# Substitutions in a nanobody directed at a bacterial PDZ domain

The target is a PDZ domain-containing protein from Oceanobacillus, and the binder is a 124-residue nanobody.

Target sequence: MGIVHSSAKGNIGTEVLQVKESSTADTAEIKPNDIILEMDGDKITGYEAFELTLNKRAVHSYVHLIILRKNKRISVNCMVDNYPETY

Starting nanobody: QVQLQQSGGGLVQAGGSLRLSCAASGRIDGNAFMGWFRQAPGKEREFVGGIMWGGGSTTYADSVRGRFTISRDDAKATVYLQMNSLKPEDTAVYYCATSRIFFLDEGYTDNAIWGQGTQVTVSS

The site centers on a target β-strand that includes Lys72 through Asn77, flanked by Tyr62 and His64 on one side and by Thr27 and Glu29 on the other. In the starting design, the nanobody's third binding loop, CDR3, pairs with this strand, while CDR1 and CDR2 gather around target Asn77. Numbering runs sequentially along each chain and follows no antibody scheme.

All structures and binding outcomes here are computed, and none has been measured. Each mutant is built from, and compared with, the best design so far, called the reference. Substitutions are always in the nanobody, and their contact partners are target residues.

1. The first mutant combines W53F, L104I and D105Y. In CDR2, Trp53 only grazes target Asn77. In CDR3, Leu104 lies against Arg73 and hydrogen-bonds to it backbone to backbone, while Asp105 forms a salt bridge with it. Probably, these substitutions leave the binder holding the target far less tightly. No reliable pose emerges. Losing the charge pair is a plausible cause, though the three effects cannot be separated.

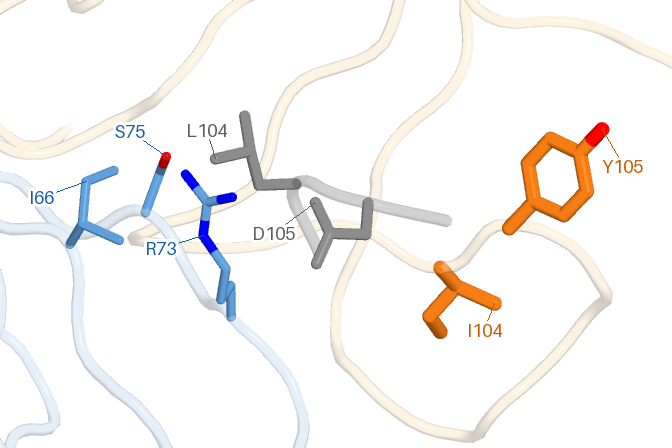
D105Y and L104I, overlaid on the reference pose near target Ile66, Arg73 and Ser75, with old side chains gray, new ones orange and target residues blue. Here and below, any dashes link polar atoms that lie close in one sampled model; the text counts only contacts that most of the models share.

2. G30S, R100H and I101H alter CDR1 and CDR3. The Gly30 backbone bonds to target Asn77, Arg100 bonds to the Thr27 backbone and rests on Glu29, and Ile101 contacts Ile74. Once they are introduced, the predicted interaction weakens sharply, with no dependable binding geometry. Histidine may replace neither arginine's reach and charge nor isoleucine's nonpolar surface.

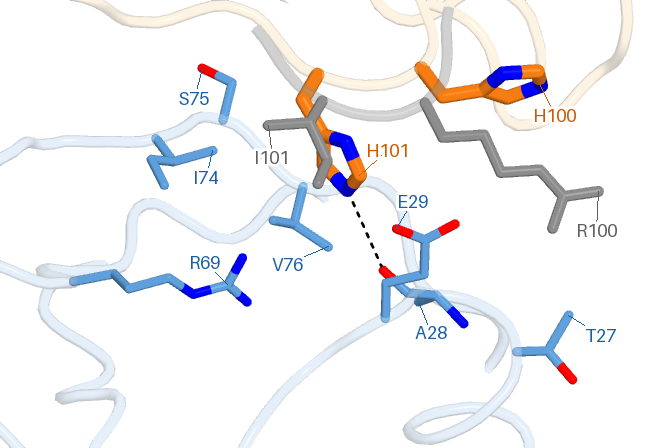
R100H and I101H near target Thr27, Glu29 and Ile74.

3. Next come G54V, F102P and D105N. The Gly54 backbone bonds to target Asn77, Phe102 rests on Ser75 and pairs with its backbone, and Asp105 bridges to Arg73. Introducing this set is expected to lower binding greatly, and the binder's placement becomes uncertain. Proline lacks the amide hydrogen used in strand pairing and asparagine lacks a charge, so either could contribute.

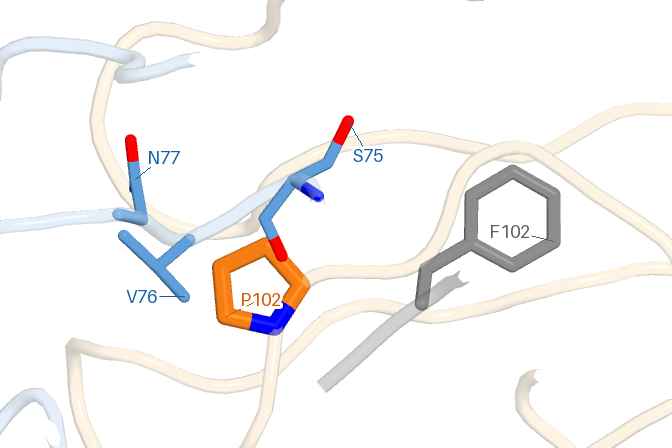
F102P, overlaid on the reference pose beside target Ser75, Val76 and Asn77.

4. G30V, F103L and L104Q replace the glycine bonded to target Asn77, the aromatic ring lying on Lys72 and Ile74, and the leucine beside Arg73. When they are modeled, the complex is severely destabilized and has no well-defined arrangement. Both CDR3 substitutions reduce nonpolar surface along the target strand, which may explain part of the loss.

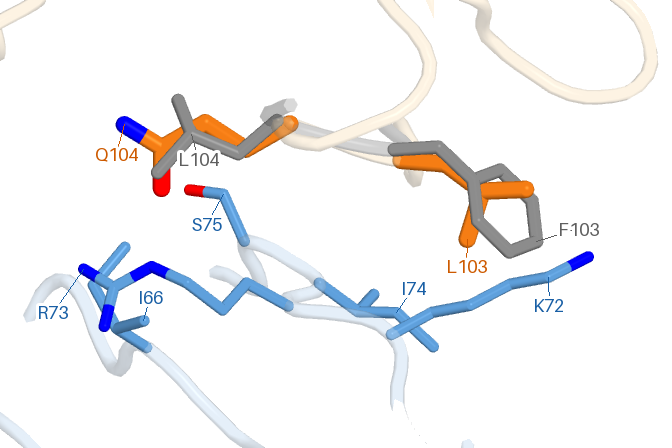
F103L and L104Q near target Lys72, Arg73 and Ile74.

5. G30N, N31I and G54I all concern partners of target Asn77: the glycines bond to it through their backbones, and Asn31 bonds to its backbone. The mutant probably binds far less tightly, and no trustworthy pose is found. Isoleucine cannot make a side-chain hydrogen bond, and replacing two glycines may restrict the loops.

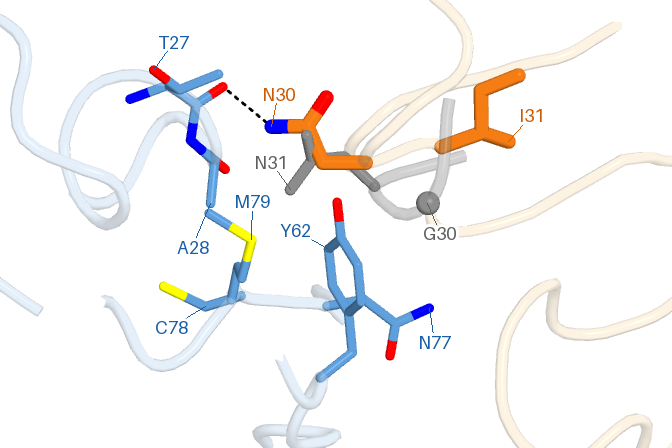
G30N and N31I near target Tyr62, Asn77 and Cys78.

6. N31L and G54Y change two of those Asn77 partners, while F103W enlarges the ring on target Lys72 and Ile74. With these in place, the modeled interaction weakens. Leu31 bonds to Asn77 through its backbone, Tyr54 meets Asp40 and His64, and Trp103 adds Arg69 to the old ring's partners. However, binder Gly30 loses its Asn77 bond, and Met52 leaves His64 and Ser75. The new contacts apparently fail to repay those losses.

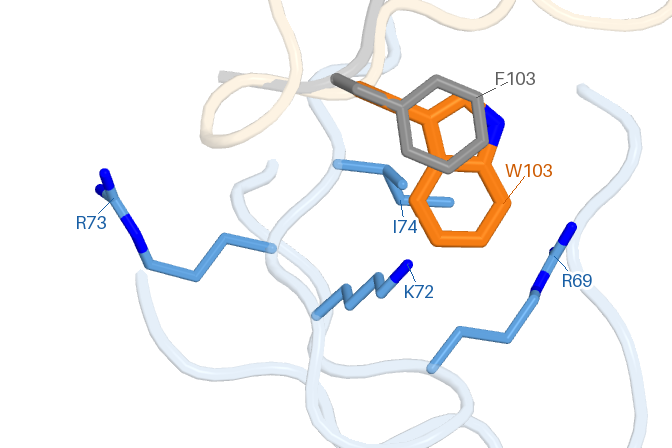
F103W beside target Arg69, Lys72 and Ile74.

7. N31G, F102I and L104N affect the hydrogen bond to the target Asn77 backbone and the residues paired with Ser75 and Arg73. Introducing them is predicted to lower binding drastically, leaving no credible pose. Strand pairing remains chemically possible, so the lost Asn31 amide or poorer side-chain packing may be responsible.

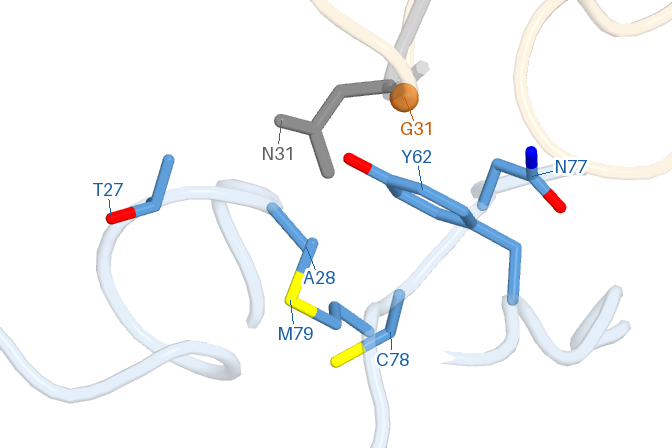
N31G, overlaid on the reference pose near target Tyr62, Asn77 and Cys78.

8. F103L is now tested alone, replacing the ring that covers target Lys72 and Ile74. In the model, the complex is strongly destabilized and its geometry is unresolved. Hydrophobicity alone seems insufficient here: a broad aromatic face probably covers the lysine's hydrocarbon stem and the isoleucine better than leucine can. This substitution could by itself account for mutant 4.

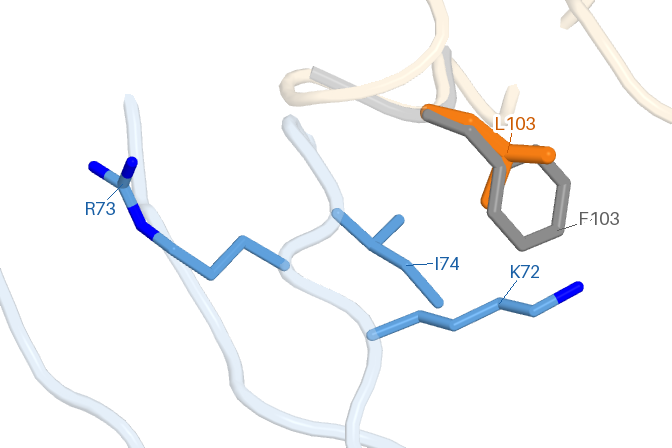
F103L beside target Lys72, Arg73 and Ile74.

9. G30A, G55V and D105G change the glycine bonded to target Asn77, a CDR2 glycine that brushes Tyr62, and the acidic partner of Arg73. Probably, they leave the binder much less tightly attached, and no position for it is well supported. The salt bridge is again impossible, although the two glycine replacements may also matter.

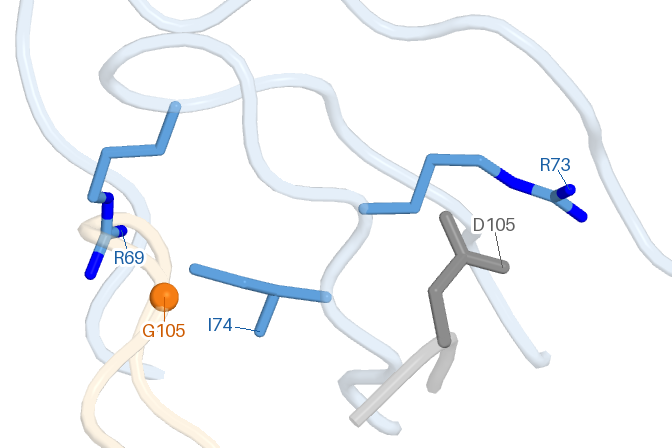
D105G, overlaid on the reference pose near target Arg69, Arg73 and Ile74.

10. F102D puts a carboxylate in place of the ring at target Ser75, where the two backbones pair. Once it is introduced, the computed interaction weakens dramatically, without a reliable pose. Aspartate removes nonpolar surface and brings negative charge toward target Asp26 and Glu29, either of which could be costly.

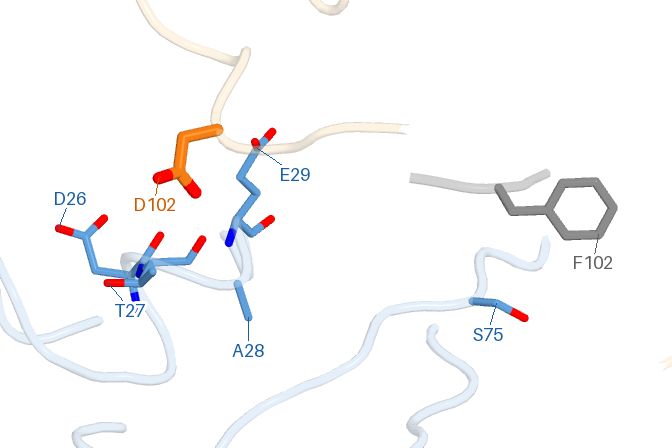
F102D, overlaid on the reference pose near target Asp26, Glu29 and Ser75.

11. D105N alone exchanges the aspartate paired with target Arg73 for its neutral amide. This is expected to lower binding steeply, and the model settles on no clear complex. Because size and shape hardly change, the negative charge is the likely requirement. Mutants 1, 3 and 9 also lack it.

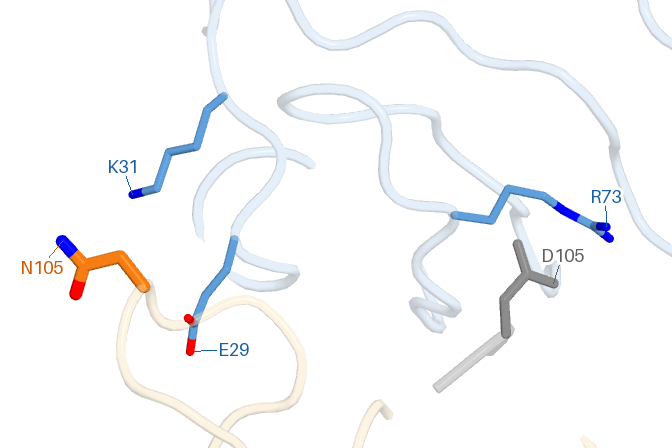
D105N, overlaid on the reference pose with target Glu29, Lys31 and Arg73.

12. M52I, F102A and F103Y come together. In CDR2, Met52 spreads over target His64, Ser75, Val76 and Asn77, while the phenylalanines lie on Ser75 and on Lys72 and Ile74. When the three are modeled, the complex is greatly destabilized, with no convincing pose. Branched isoleucine may fit poorly where flexible methionine lay, or alanine may leave a gap.

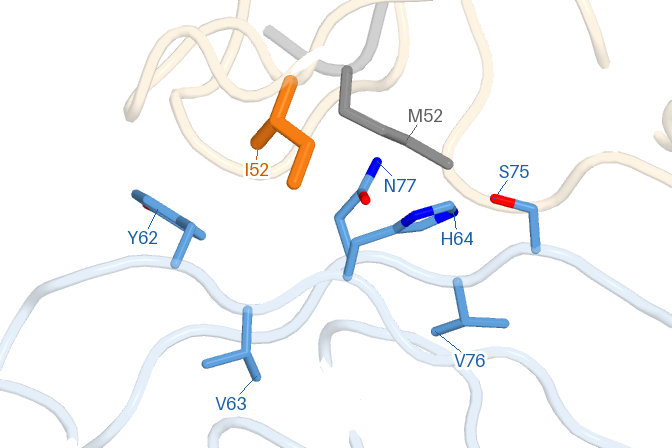
M52I near target His64, Ser75, Val76 and Asn77.

13. G54A adds just a methyl group to the CDR2 residue whose backbone bonds to target Asn77. The mutant probably binds far less tightly, and its pose is indeterminate. Alanine can make the same backbone bond, so the contacts do not explain the result. This version of the loop may depend on glycine's flexibility.

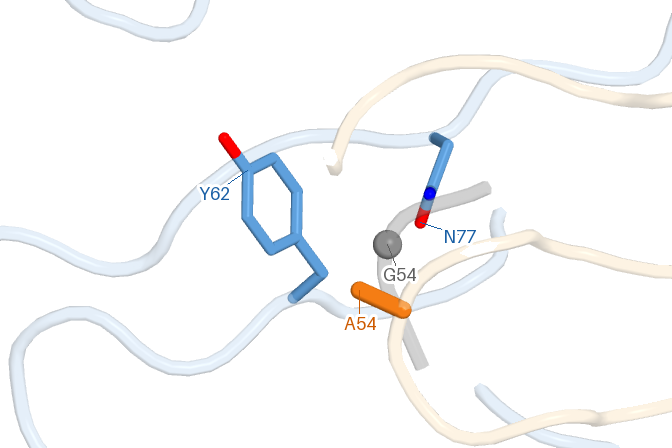
G54A beside target Tyr62 and Asn77.

14. M52A, S57R and F103Y alter the methionine on target His64 and Ser75 through Asn77, the CDR2 serine hydrogen-bonded to His64, and the ring on Lys72 and Ile74. Once they are introduced, the predicted interaction strengthens. Ala52 touches only Asn77, and binder Phe33 gains His64, Ser75 and Val76, apparently filling the vacated space. Arg57 lies along His64 and Asp40 and bonds to the Asp40 backbone, a sensible place for a long, positive side chain. Tyr103 keeps the aromatic contacts. No single substitution can be credited, and all three enter the new reference.

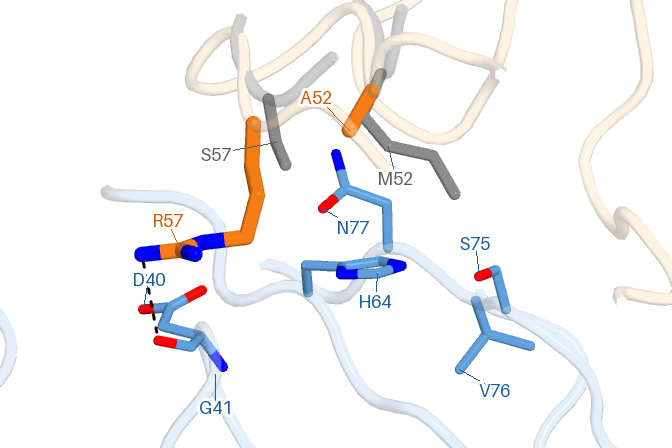
M52A and S57R near target Asp40, His64, Ser75 and Asn77.

15. N31Y, F33W and G54I enlarge two hydrogen-bonding partners of target Asn77 and the CDR1 ring on His64 and Ser75 through Asn77. Introducing them is predicted to lower binding greatly. Tyr31 bonds to Asn77 through its backbone and Ile54 contacts Tyr62 through His64 and Asn77, but Trp33 merely skims Ser75. Binder Gly30, Gly54's replacement and Arg57 all lack their former hydrogen bonds, which suggests that the combined bulk displaces the loops.

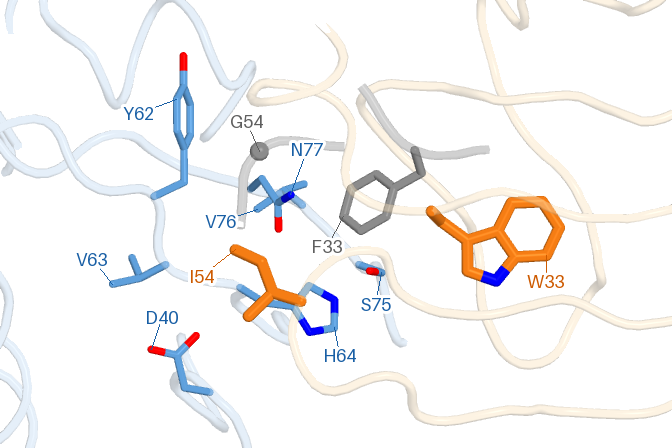
F33W and G54I near target Tyr62, His64, Ser75 and Asn77.

16. G54V alone replaces the glycine bonded to target Asn77. When it is modeled, the complex is essentially unaffected, so the reference stands. Val54 keeps the backbone bond and meets Tyr62. Binder Arg100 gains a salt bridge with Glu29, while Ala52 leaves Asn77. Since even alanine was costly in mutant 13, tolerance here probably depends on the surrounding residues, which changed in mutant 14.

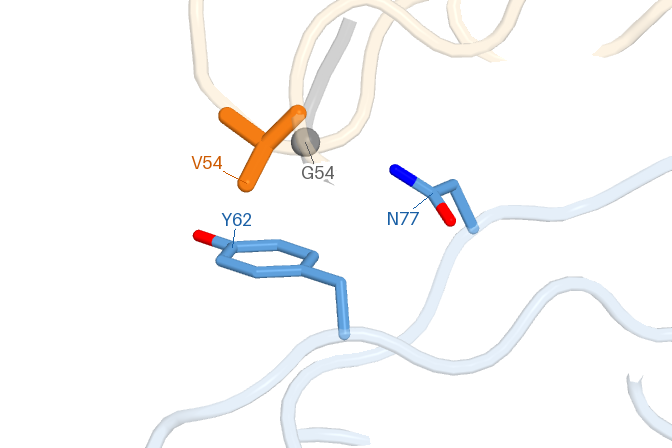
G54V beside target Tyr62 and Asn77.

17. G30S, F102L and E106G affect the backbone partners of target Asn77 and Ser75 and a CDR3 glutamate resting on Lys72. Probably, they leave the binder holding the target less tightly. Ser30 and Leu102 preserve the backbone bonds, but Gly106 makes no lasting contact. Binder Leu104 slips off Ile66 and the Arg73 side chain, and Asp105 trades its salt bridge for a bond to the Arg73 backbone. Glycine may loosen this end of CDR3.

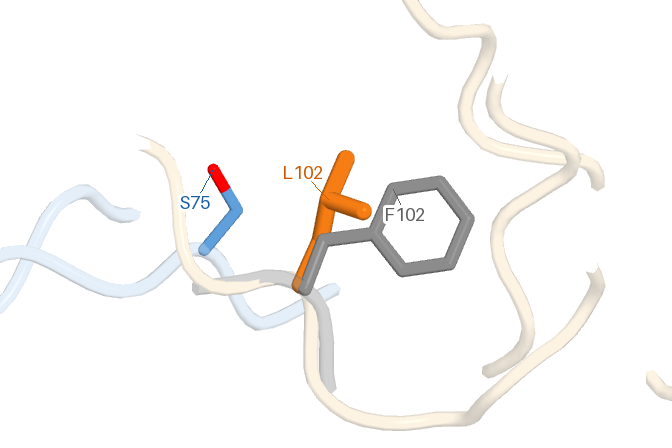
F102L beside target Ser75.

18. N31G, G55A and L104I change the asparagine bonded to the target Asn77 backbone, the glycine near Tyr62, and the leucine on Ile66 and Arg73. With them, the computed interaction weakens greatly. Ile104 retains leucine's contacts and Ala55 rests on Tyr62, but Gly31 scarcely reaches the target and binder Gly54 loses its Asn77 bond. The damage therefore seems to lie around Asn77.

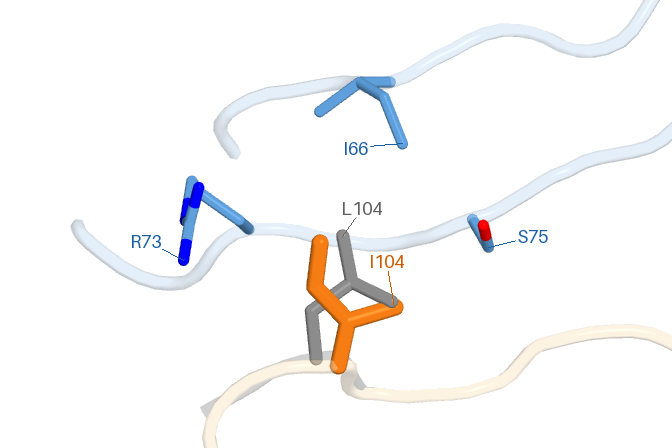
L104I beside target Ile66, Arg73 and Ser75.

19. F33L trims the CDR1 ring that touches target His64, Ser75, Val76 and Asn77. Introducing it is expected to raise binding, and it joins the reference. Leu33 keeps only Ser75 and Val76, yet binder Leu104 gains Ser75 and Glu106 forms a salt bridge with Lys72. A smaller nonpolar side chain may let CDR3 seat better, consistent with the poor contact made by tryptophan in mutant 15.

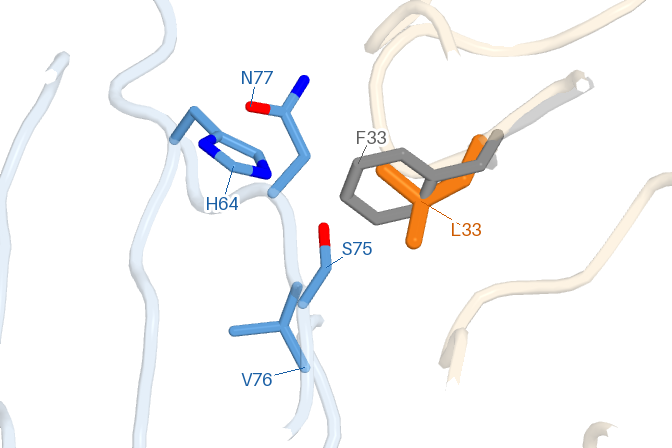
F33L near target His64, Ser75, Val76 and Asn77.

The best design overall is mutant 19, which carries F33L, M52A, S57R and F103Y. It is predicted to bind far better than the starting nanobody, with a confidently modeled interface.

Final sequence: QVQLQQSGGGLVQAGGSLRLSCAASGRIDGNALMGWFRQAPGKEREFVGGIAWGGGRTTYADSVRGRFTISRDDAKATVYLQMNSLKPEDTAVYYCATSRIFYLDEGYTDNAIWGQGTQVTVSS

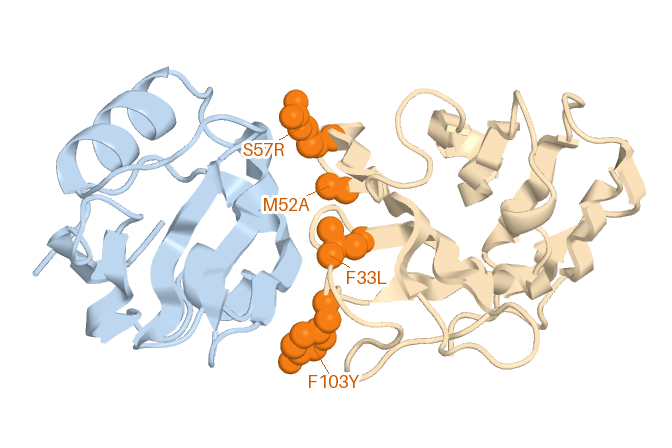
The whole final complex, with the target pale blue, the binder pale orange and the side chains that differ from the start as orange spheres.

For this target, the predictions favor a CDR3 that pairs with the exposed strand, using the backbones of binder residues 102 and 104 against target Ser75 and Arg73. Nonpolar side chains suit positions 101, 102 and 104, and position 103 prefers an aromatic ring over Lys72 and Ile74. Charges complement the surface: binder Asp105 and Glu106 pair with Arg73 and Lys72, while Arg100 and Arg57 lie beside Glu29 and Asp40. Of these, only Asp105 is tested in isolation.

At the other end, the favored designs keep binder Gly30, Asn31 and Gly54 hydrogen-bonded to target Asn77, with a medium-sized leucine at 33 and, in the combination tested, alanine at 52. The models disfavor neutralizing Asp105, placing leucine at 103 or aspartate at 102, and adding several bulky residues around Asn77. Valine at 54 is tolerated in the remodeled loop but brings no predicted gain.